# A nanobody against the ribosomal silencing factor RsfS

The site on RsfS, a ribosomal silencing factor from an unclassified gammaproteobacterium, posed a problem of mixed chemistry. Tryptophans and leucines lay among aspartates and a glutamate, so a binder faced greasy surfaces that favor burial right beside charges that favor water.

Target sequence: MNKKLNNLIKKNLEEVKAIDTKILDLSKIDAFTEQLIVTTGTSKPHISAISKKITEELKKNKIKVYGFEGRGSKDWVLIDLGEVVLNIMSSSARELYDLESLWDPNL

Starting nanobody: DVQLQESGGGSVQAGGSLTLSCTASGLLSRYSIMGWYRQAPGKERELIATITSEGNARYKDSVQGRFIITRDNTGDNTKSTVTLQMNRLKPEDTAVYYCNTVSPGSTDGTWGQGTRVTVSS

Predicted structure:
Amino acid sequence: MNKKLNNLIKKNLEEVKAIDTKILDLSKIDAFTEQLIVTTGTSKPHISAISKKITEELKKNKIKVYGFEGRGSKDWVLIDLGEVVLNIMSSSARELYDLESLWDPNL
Amino acid sequence: DVQLQESGGGSVQAGGSLTLSCTASGLLSRYSIMGWYRQAPGKERELIATITSEGNARYKDSVQGRFIITRDNTGDNTKSTVTLQMNRLKPEDTAVYYCNTVSPGSTDGTWGQGTRVTVSS
Repeated sequence: MNKKLNNLIKKNLEEVKAIDTKILDLSKIDAFTEQLIVTTGTSKPHISAISKKITEELKKNKIKVYGFEGRGSKDWVLIDLGEVVLNIMSSSARELYDLESLWDPNL
Repeated sequence: DVQLQESGGGSVQAGGSLTLSCTASGLLSRYSIMGWYRQAPGKERELIATITSEGNARYKDSVQGRFIITRDNTGDNTKSTVTLQMNRLKPEDTAVYYCNTVSPGSTDGTWGQGTRVTVSS
């Protein structure tokens, strides 16, 4: 697990006021990534600001982005960093799809 | 565009089994979530099972232990098949069953036409 990458993401999510960030460690199961991060934006502009802040900081630190899905979405943006997959969601989409329960290794 | 086709519905006596199938044709995100909803007469549509492209599944409590969802994808993600094995069926399982897929940026989802399941007591 990349602690430097995790700290970078957590710090920048806090800075842009992302809400209720949860981190799931998937390294003990056979999953597409080692870590799933889910956080909440309050509006389409807020979700865009969170995703912009994160991608700008990743670029400054020369961290490769493997995928970016849902650009401009009001409900679900996904940024694939390989070892980490970041999900930026509205509260309604987060509740509906419940990625935390879907991927929680303790359930 | 993604197209969904459900099949496998029908009538069965209580205690019986049915297998529903749903084929999604078209390019799906590797992060897509596929699932089954059902709508009984006069009721709202309810989510009963979901599955990721990696095979991780969740079930509503009322079907847990009786229903099994599985998913198989082609390597290029142009075809995905989701199966719902329904065992120990009860009359309260009578509904139209809908397949659905959602992805980042496409949270309204894509829906199939539905397949009817009738369980007689």

All structures and outcomes here were computed by a predictive model, not measured in an assay. Numbering runs sequentially along each chain and follows no antibody scheme. Each candidate was made from, and compared with, the incumbent, the best design up to that point.

## The strand face around target E69

P104->E, in CDR3, was predicted to be strongly deleterious. The proline had rested against target E69, W76 and L78, whereas the glutamate variant could not be placed reliably on the target. Losing the rigid ring and bringing an acid toward E69 may both have mattered.

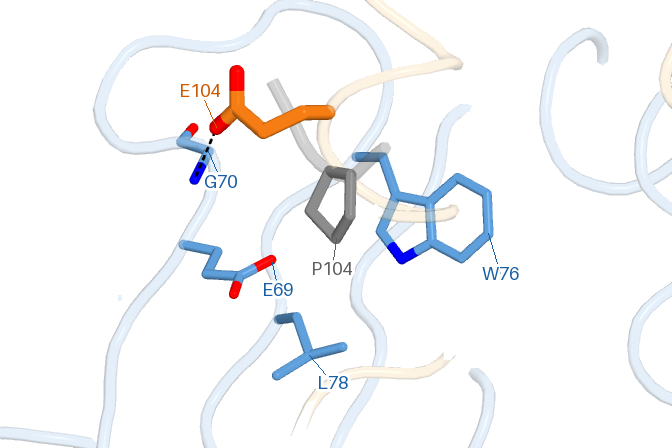
P104->E beside target E69, G70, W76 and L78, with the old side chain in gray, the new one in orange and target residues in blue. Dashes in these pictures mark polar contacts in a single prediction; the description keeps to bonds found in a majority of the models.

S29->D + S103->D, in CDR1 and CDR3, gave a predicted loss. Binder S29 had hydrogen-bonded to target E69, and aspartate put a like charge there instead, while position 103 only grazed target W76 in either form. Repulsion seemed the likelier cause, though neither mutation was tested alone.

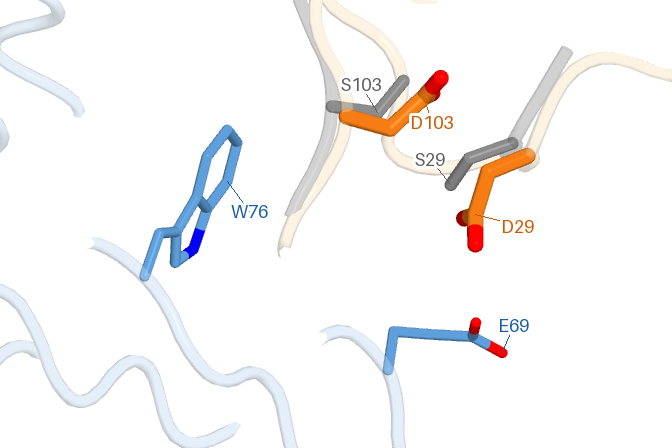
S29->D + S103->D, with target E69 and W76.

## The helical patch around target L102

T52->V, in CDR2, was expected to enhance affinity and became the incumbent. Both side chains lay against target L102 and W103, so exchanging a hydroxyl for a methyl probably suited this nonpolar surface without changing the shape. Elsewhere, binder Y31 and I33 reached target V85 and L99, respectively, and binder N56 hydrogen-bonded to the backbone of target S101.

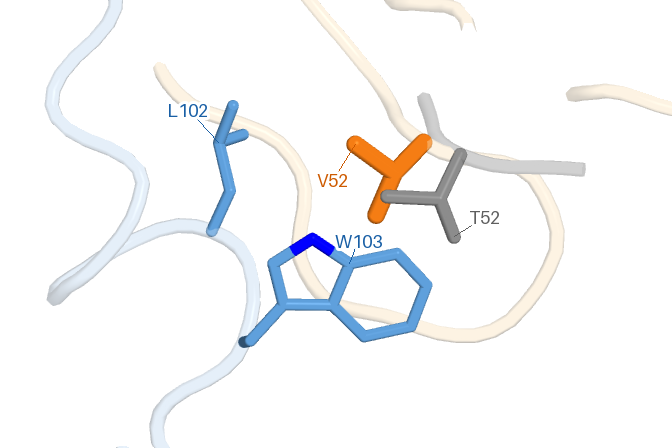
T52->V, with target L102 and W103.

I33->K, in CDR1, brought a large predicted loss. Isoleucine had nestled among target W76, Y97, L99 and L102, but lysine merely skimmed L96, Y97 and L102. The nanobody shifted, and its R58 lost a salt bridge to target D98. A flexible, charged chain was apparently a poor filling for this hydrophobic cluster.

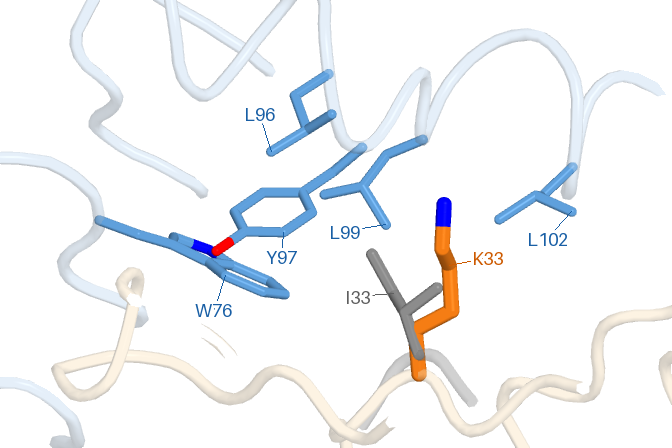
I33->K, with target W76, L96, Y97, L99 and L102.

G55->S, in CDR2, was expected to reduce affinity. Glycine had made only glancing contact with target L102 and W103, and serine found no stable partner. Neighboring binder N56 lost its bond to target S101 and exchanged a main-chain bond to L102 for a side-chain one, suggesting a disturbed loop.

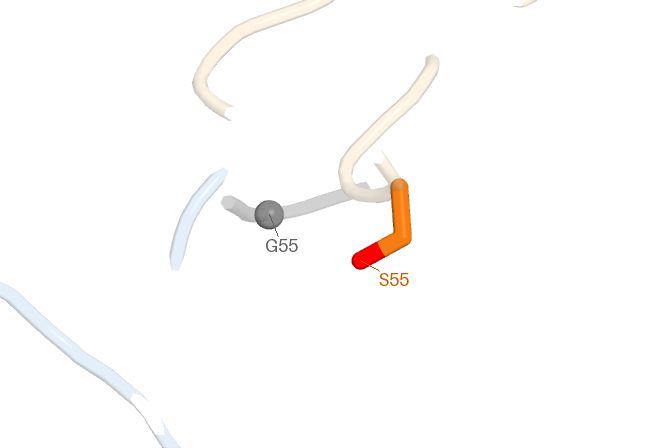
G55->S, with the old binder laid onto the new pose and no target residue near enough to draw.

I33->T was predicted to be deleterious. Threonine kept the branching of isoleucine, but lost target W76 and Y97 and scarcely reached L99 and L102. Taken with the lysine result, this suggested that the position needed nonpolar bulk.

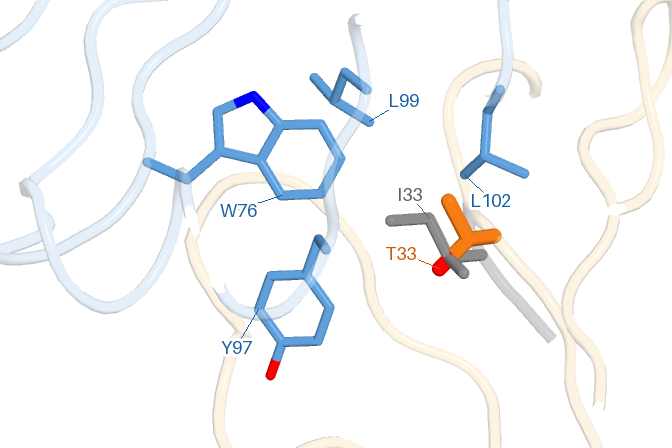
I33->T, with target W76, Y97, L99 and L102.

G55->I produced a predicted loss. Isoleucine found target D30, an unpromising partner for a hydrocarbon, while binder N56 lost hydrogen bonds to the backbone of target S101 and L102. Since a small polar residue and a larger nonpolar one both unsettled these bonds, the loop may have depended on the conformational freedom of glycine.

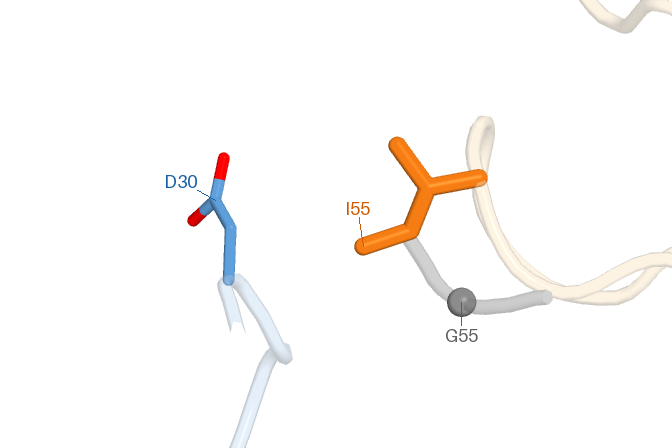
G55->I near target D30, with the old binder laid onto the new pose.

## Around target W76 and W103

T50->H + P104->F, in CDR2 and CDR3, was expected to reduce affinity sharply. Histidine reached target Y97 and L102, where threonine had hardly met L102, and phenylalanine kept the proline's partners E69, W76 and L78. However, binder S29, Y31 and I33 lost their respective contacts with target E69, V85 and L99. The added bulk may have displaced CDR1, though this pair alone could not show which mutation was responsible.

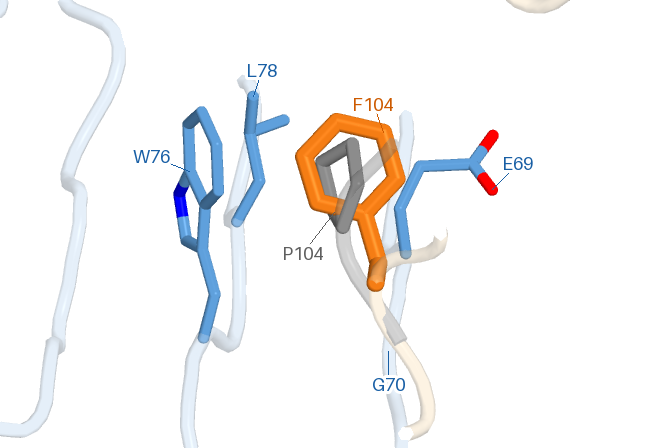
P104->F from the paired mutations, with target E69, G70, W76 and L78.

E54->W, in CDR2, gave a predicted gain and joined V52 in the incumbent. Glutamate had contacted target W103, whereas tryptophan spanned both F32 and W103, plausibly a better match for two aromatic rings. Binder N56 gained hydrogen bonds to the backbone of target L102 and W103, although it lost the one to S101 and binder V52 slipped off W103.

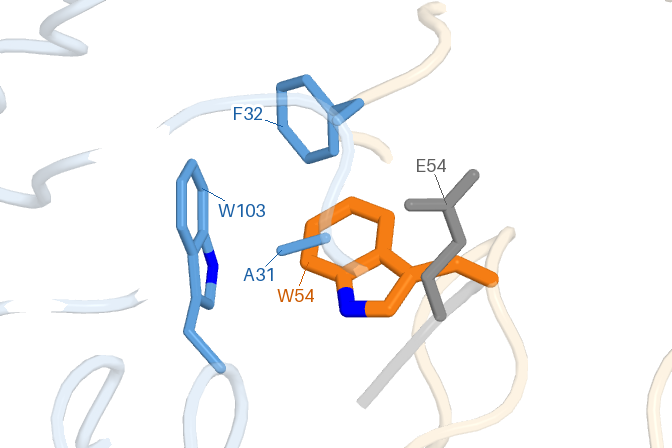
E54->W, with target A31, F32 and W103.

W54->S was predicted to be deleterious, so tryptophan stayed. Serine still touched target W103 but no longer reached F32, and binder Y31 lost its contact with W103. This suggested that the large ring itself had contributed, beyond any benefit of removing the acid.

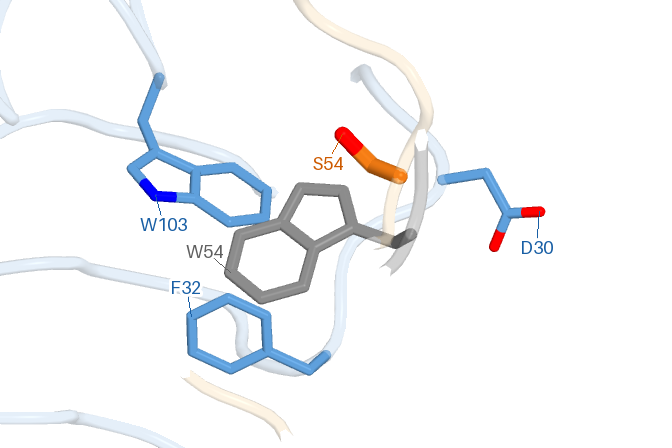
W54->S, with target D30, F32 and W103.

P104->F, this time alone, led to a large predicted loss. The proline's seat on target E69, W76 and L78 gave way to a complex too uncertain to interpret. This mutation could therefore have accounted for the earlier loss with T50->H. With both an acid and an aromatic disfavored, the compact shape or backbone constraint of proline seemed important.

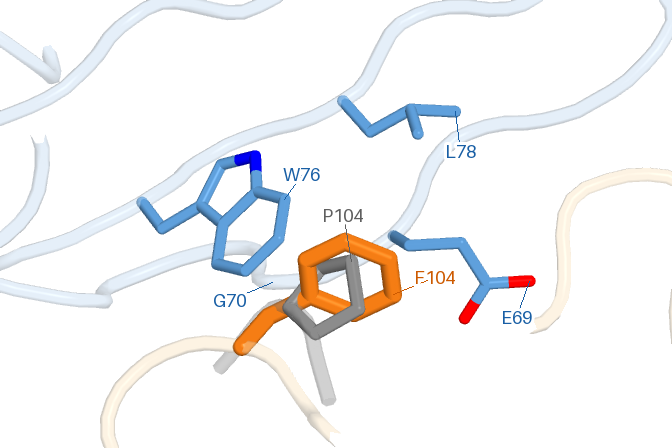
P104->F alone, with target E69, G70, W76 and L78.

T50->L + N56->Y, both in CDR2, was predicted to be neutral and was not retained. Leucine extended to target Y97 and L102. Tyrosine gave up the asparagine's hydrogen bonds to the target backbone and lay against I29, W103 and P105, while binder R58 gained bonds to the backbone of target L96, Y97 and D98. The new interactions may simply have offset the old.

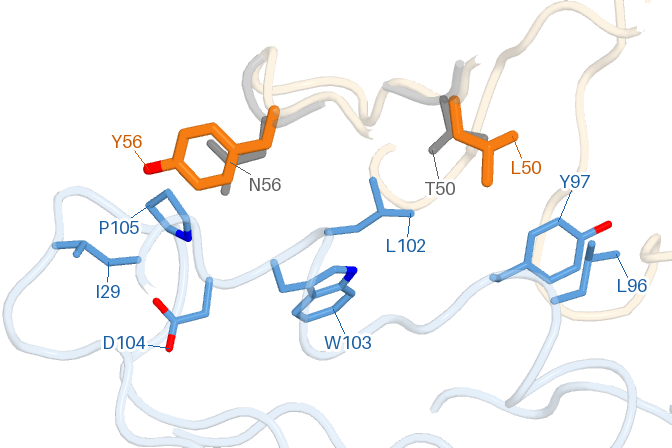
T50->L + N56->Y, with target I29, L96, Y97, L102, W103, D104 and P105.

## The sheet around target L78 and the neighboring loops

Y31->F, in CDR1, left predicted affinity essentially unchanged, and the incumbent stood. Removing the hydroxyl cost the hydrogen bond to target D80, and contacts with F32 and E69 also went, but the ring remained against L78, D80, V85 and W103. That bond apparently offered little net benefit, perhaps because water could satisfy the acid equally well.

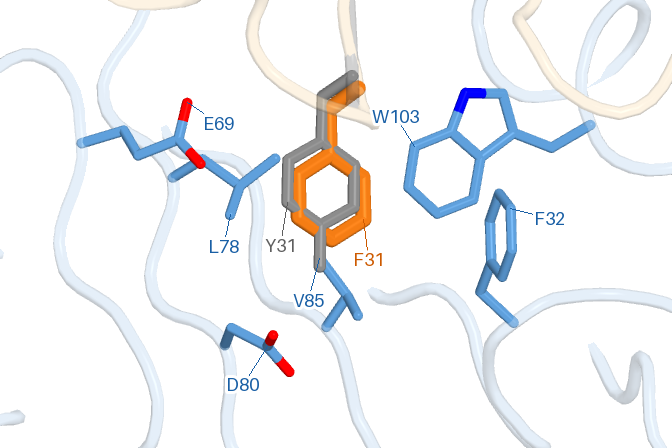
Y31->F, with target F32, E69, L78, D80, V85 and W103.

G105->S, in CDR3, was expected to reduce affinity greatly. Glycine had formed a main-chain hydrogen bond with the backbone of target W76. Serine lost it and only brushed E69 and G70, and binder T107 lost its bond to target D75. Even a small side chain probably hindered the loop's close approach to the strand.

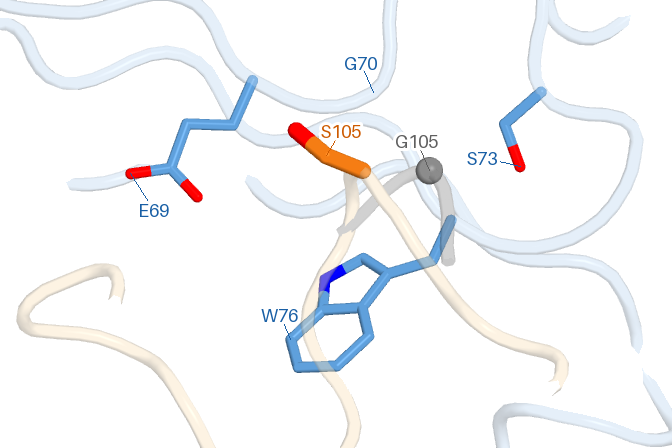
G105->S, with target E69, G70, S73 and W76.

Y31->I + R58->I, in CDR1 and CDR2, was predicted to be beneficial, and both mutations were carried forward. Binder I31 left target E69, D80 and V85, kept F32, L78 and W103, and added L36 and W76. Binder I58 replaced a salt bridge to target D98 with simple contact and remained against S101 and L102. Nonpolar fit seemed to outweigh the lost polar bonds, but the credit could not be divided between the two.

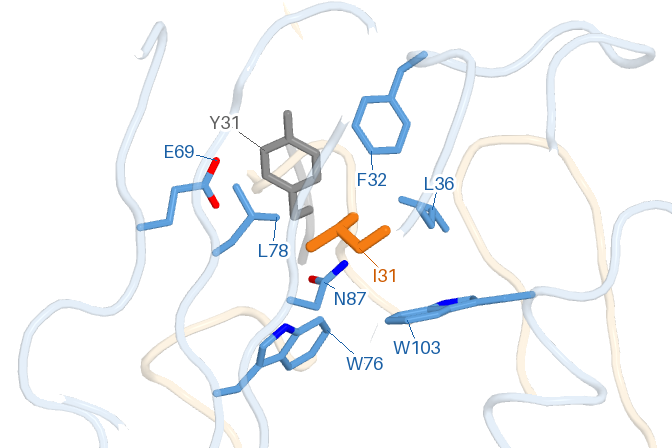
Y31->I from the paired mutations, with target F32, L36, E69, W76, L78, N87 and W103.

N56->G, in CDR2, yielded a predicted gain and became the incumbent. Asparagine had hydrogen-bonded to the backbone of target L102 and D104 and touched L107, while glycine hardly met L102, so its own contacts did not explain the result. Binder W54, however, left target A31 and F32, reached P105 and bonded to the backbone of L102. Glycine may have given the tryptophan room to resettle.

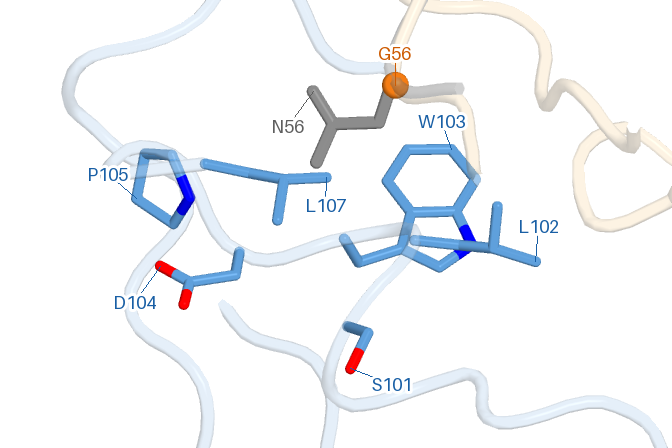
N56->G, with target S101, L102, W103, D104, P105 and L107.

## The whole interface

The best design carried Y31->I + T52->V + E54->W + N56->G + R58->I. Its interface was modelled with confidence, and it showed a large predicted gain over the starting nanobody.

Final sequence: DVQLQESGGGSVQAGGSLTLSCTASGLLSRISIMGWYRQAPGKERELIATIVSWGGAIYKDSVQGRFIITRDNTGDNTKSTVTLQMNRLKPEDTAVYYCNTVSPGSTDGTWGQGTRVTVSS

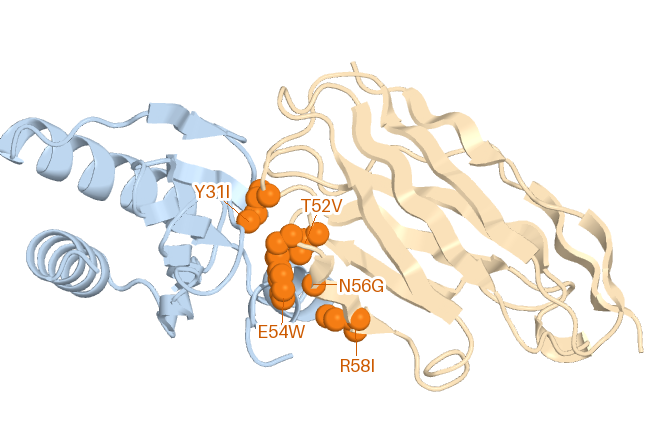
The final complex, with the target in pale blue, the binder in pale orange and side chains that differ from the start as orange spheres.

The predictions favored a binder that covered the target's aromatic and leucine residues with well-fitted hydrophobic side chains. Binder I31 sat among target F32, L36, W76, L78 and W103, and binder I33 among target W76, Y97, L99 and L102. In CDR2, they favored valine at 52 and a large aromatic at 54, both against target W103, while isoleucine at 58 was supported only in combination with I31.

They also favored particular loop residues: proline at 104 against the sheet, glycine at 105 for the backbone bond to target W76, and glycines at 55 and 56. In the final model, binder S29 hydrogen-bonded to target E69 and binder R30 formed a salt bridge with target D80, although that bridge had also appeared in disfavored candidates.

The predictions argued against acids near target E69, polar or charged residues at binder position 33, added bulk at 104, and side chains at 55 or 105. Side-chain polar bonds from positions 31, 56 and 58 appeared expendable, provided the hydrophobic contacts and the CDR3 backbone bond held.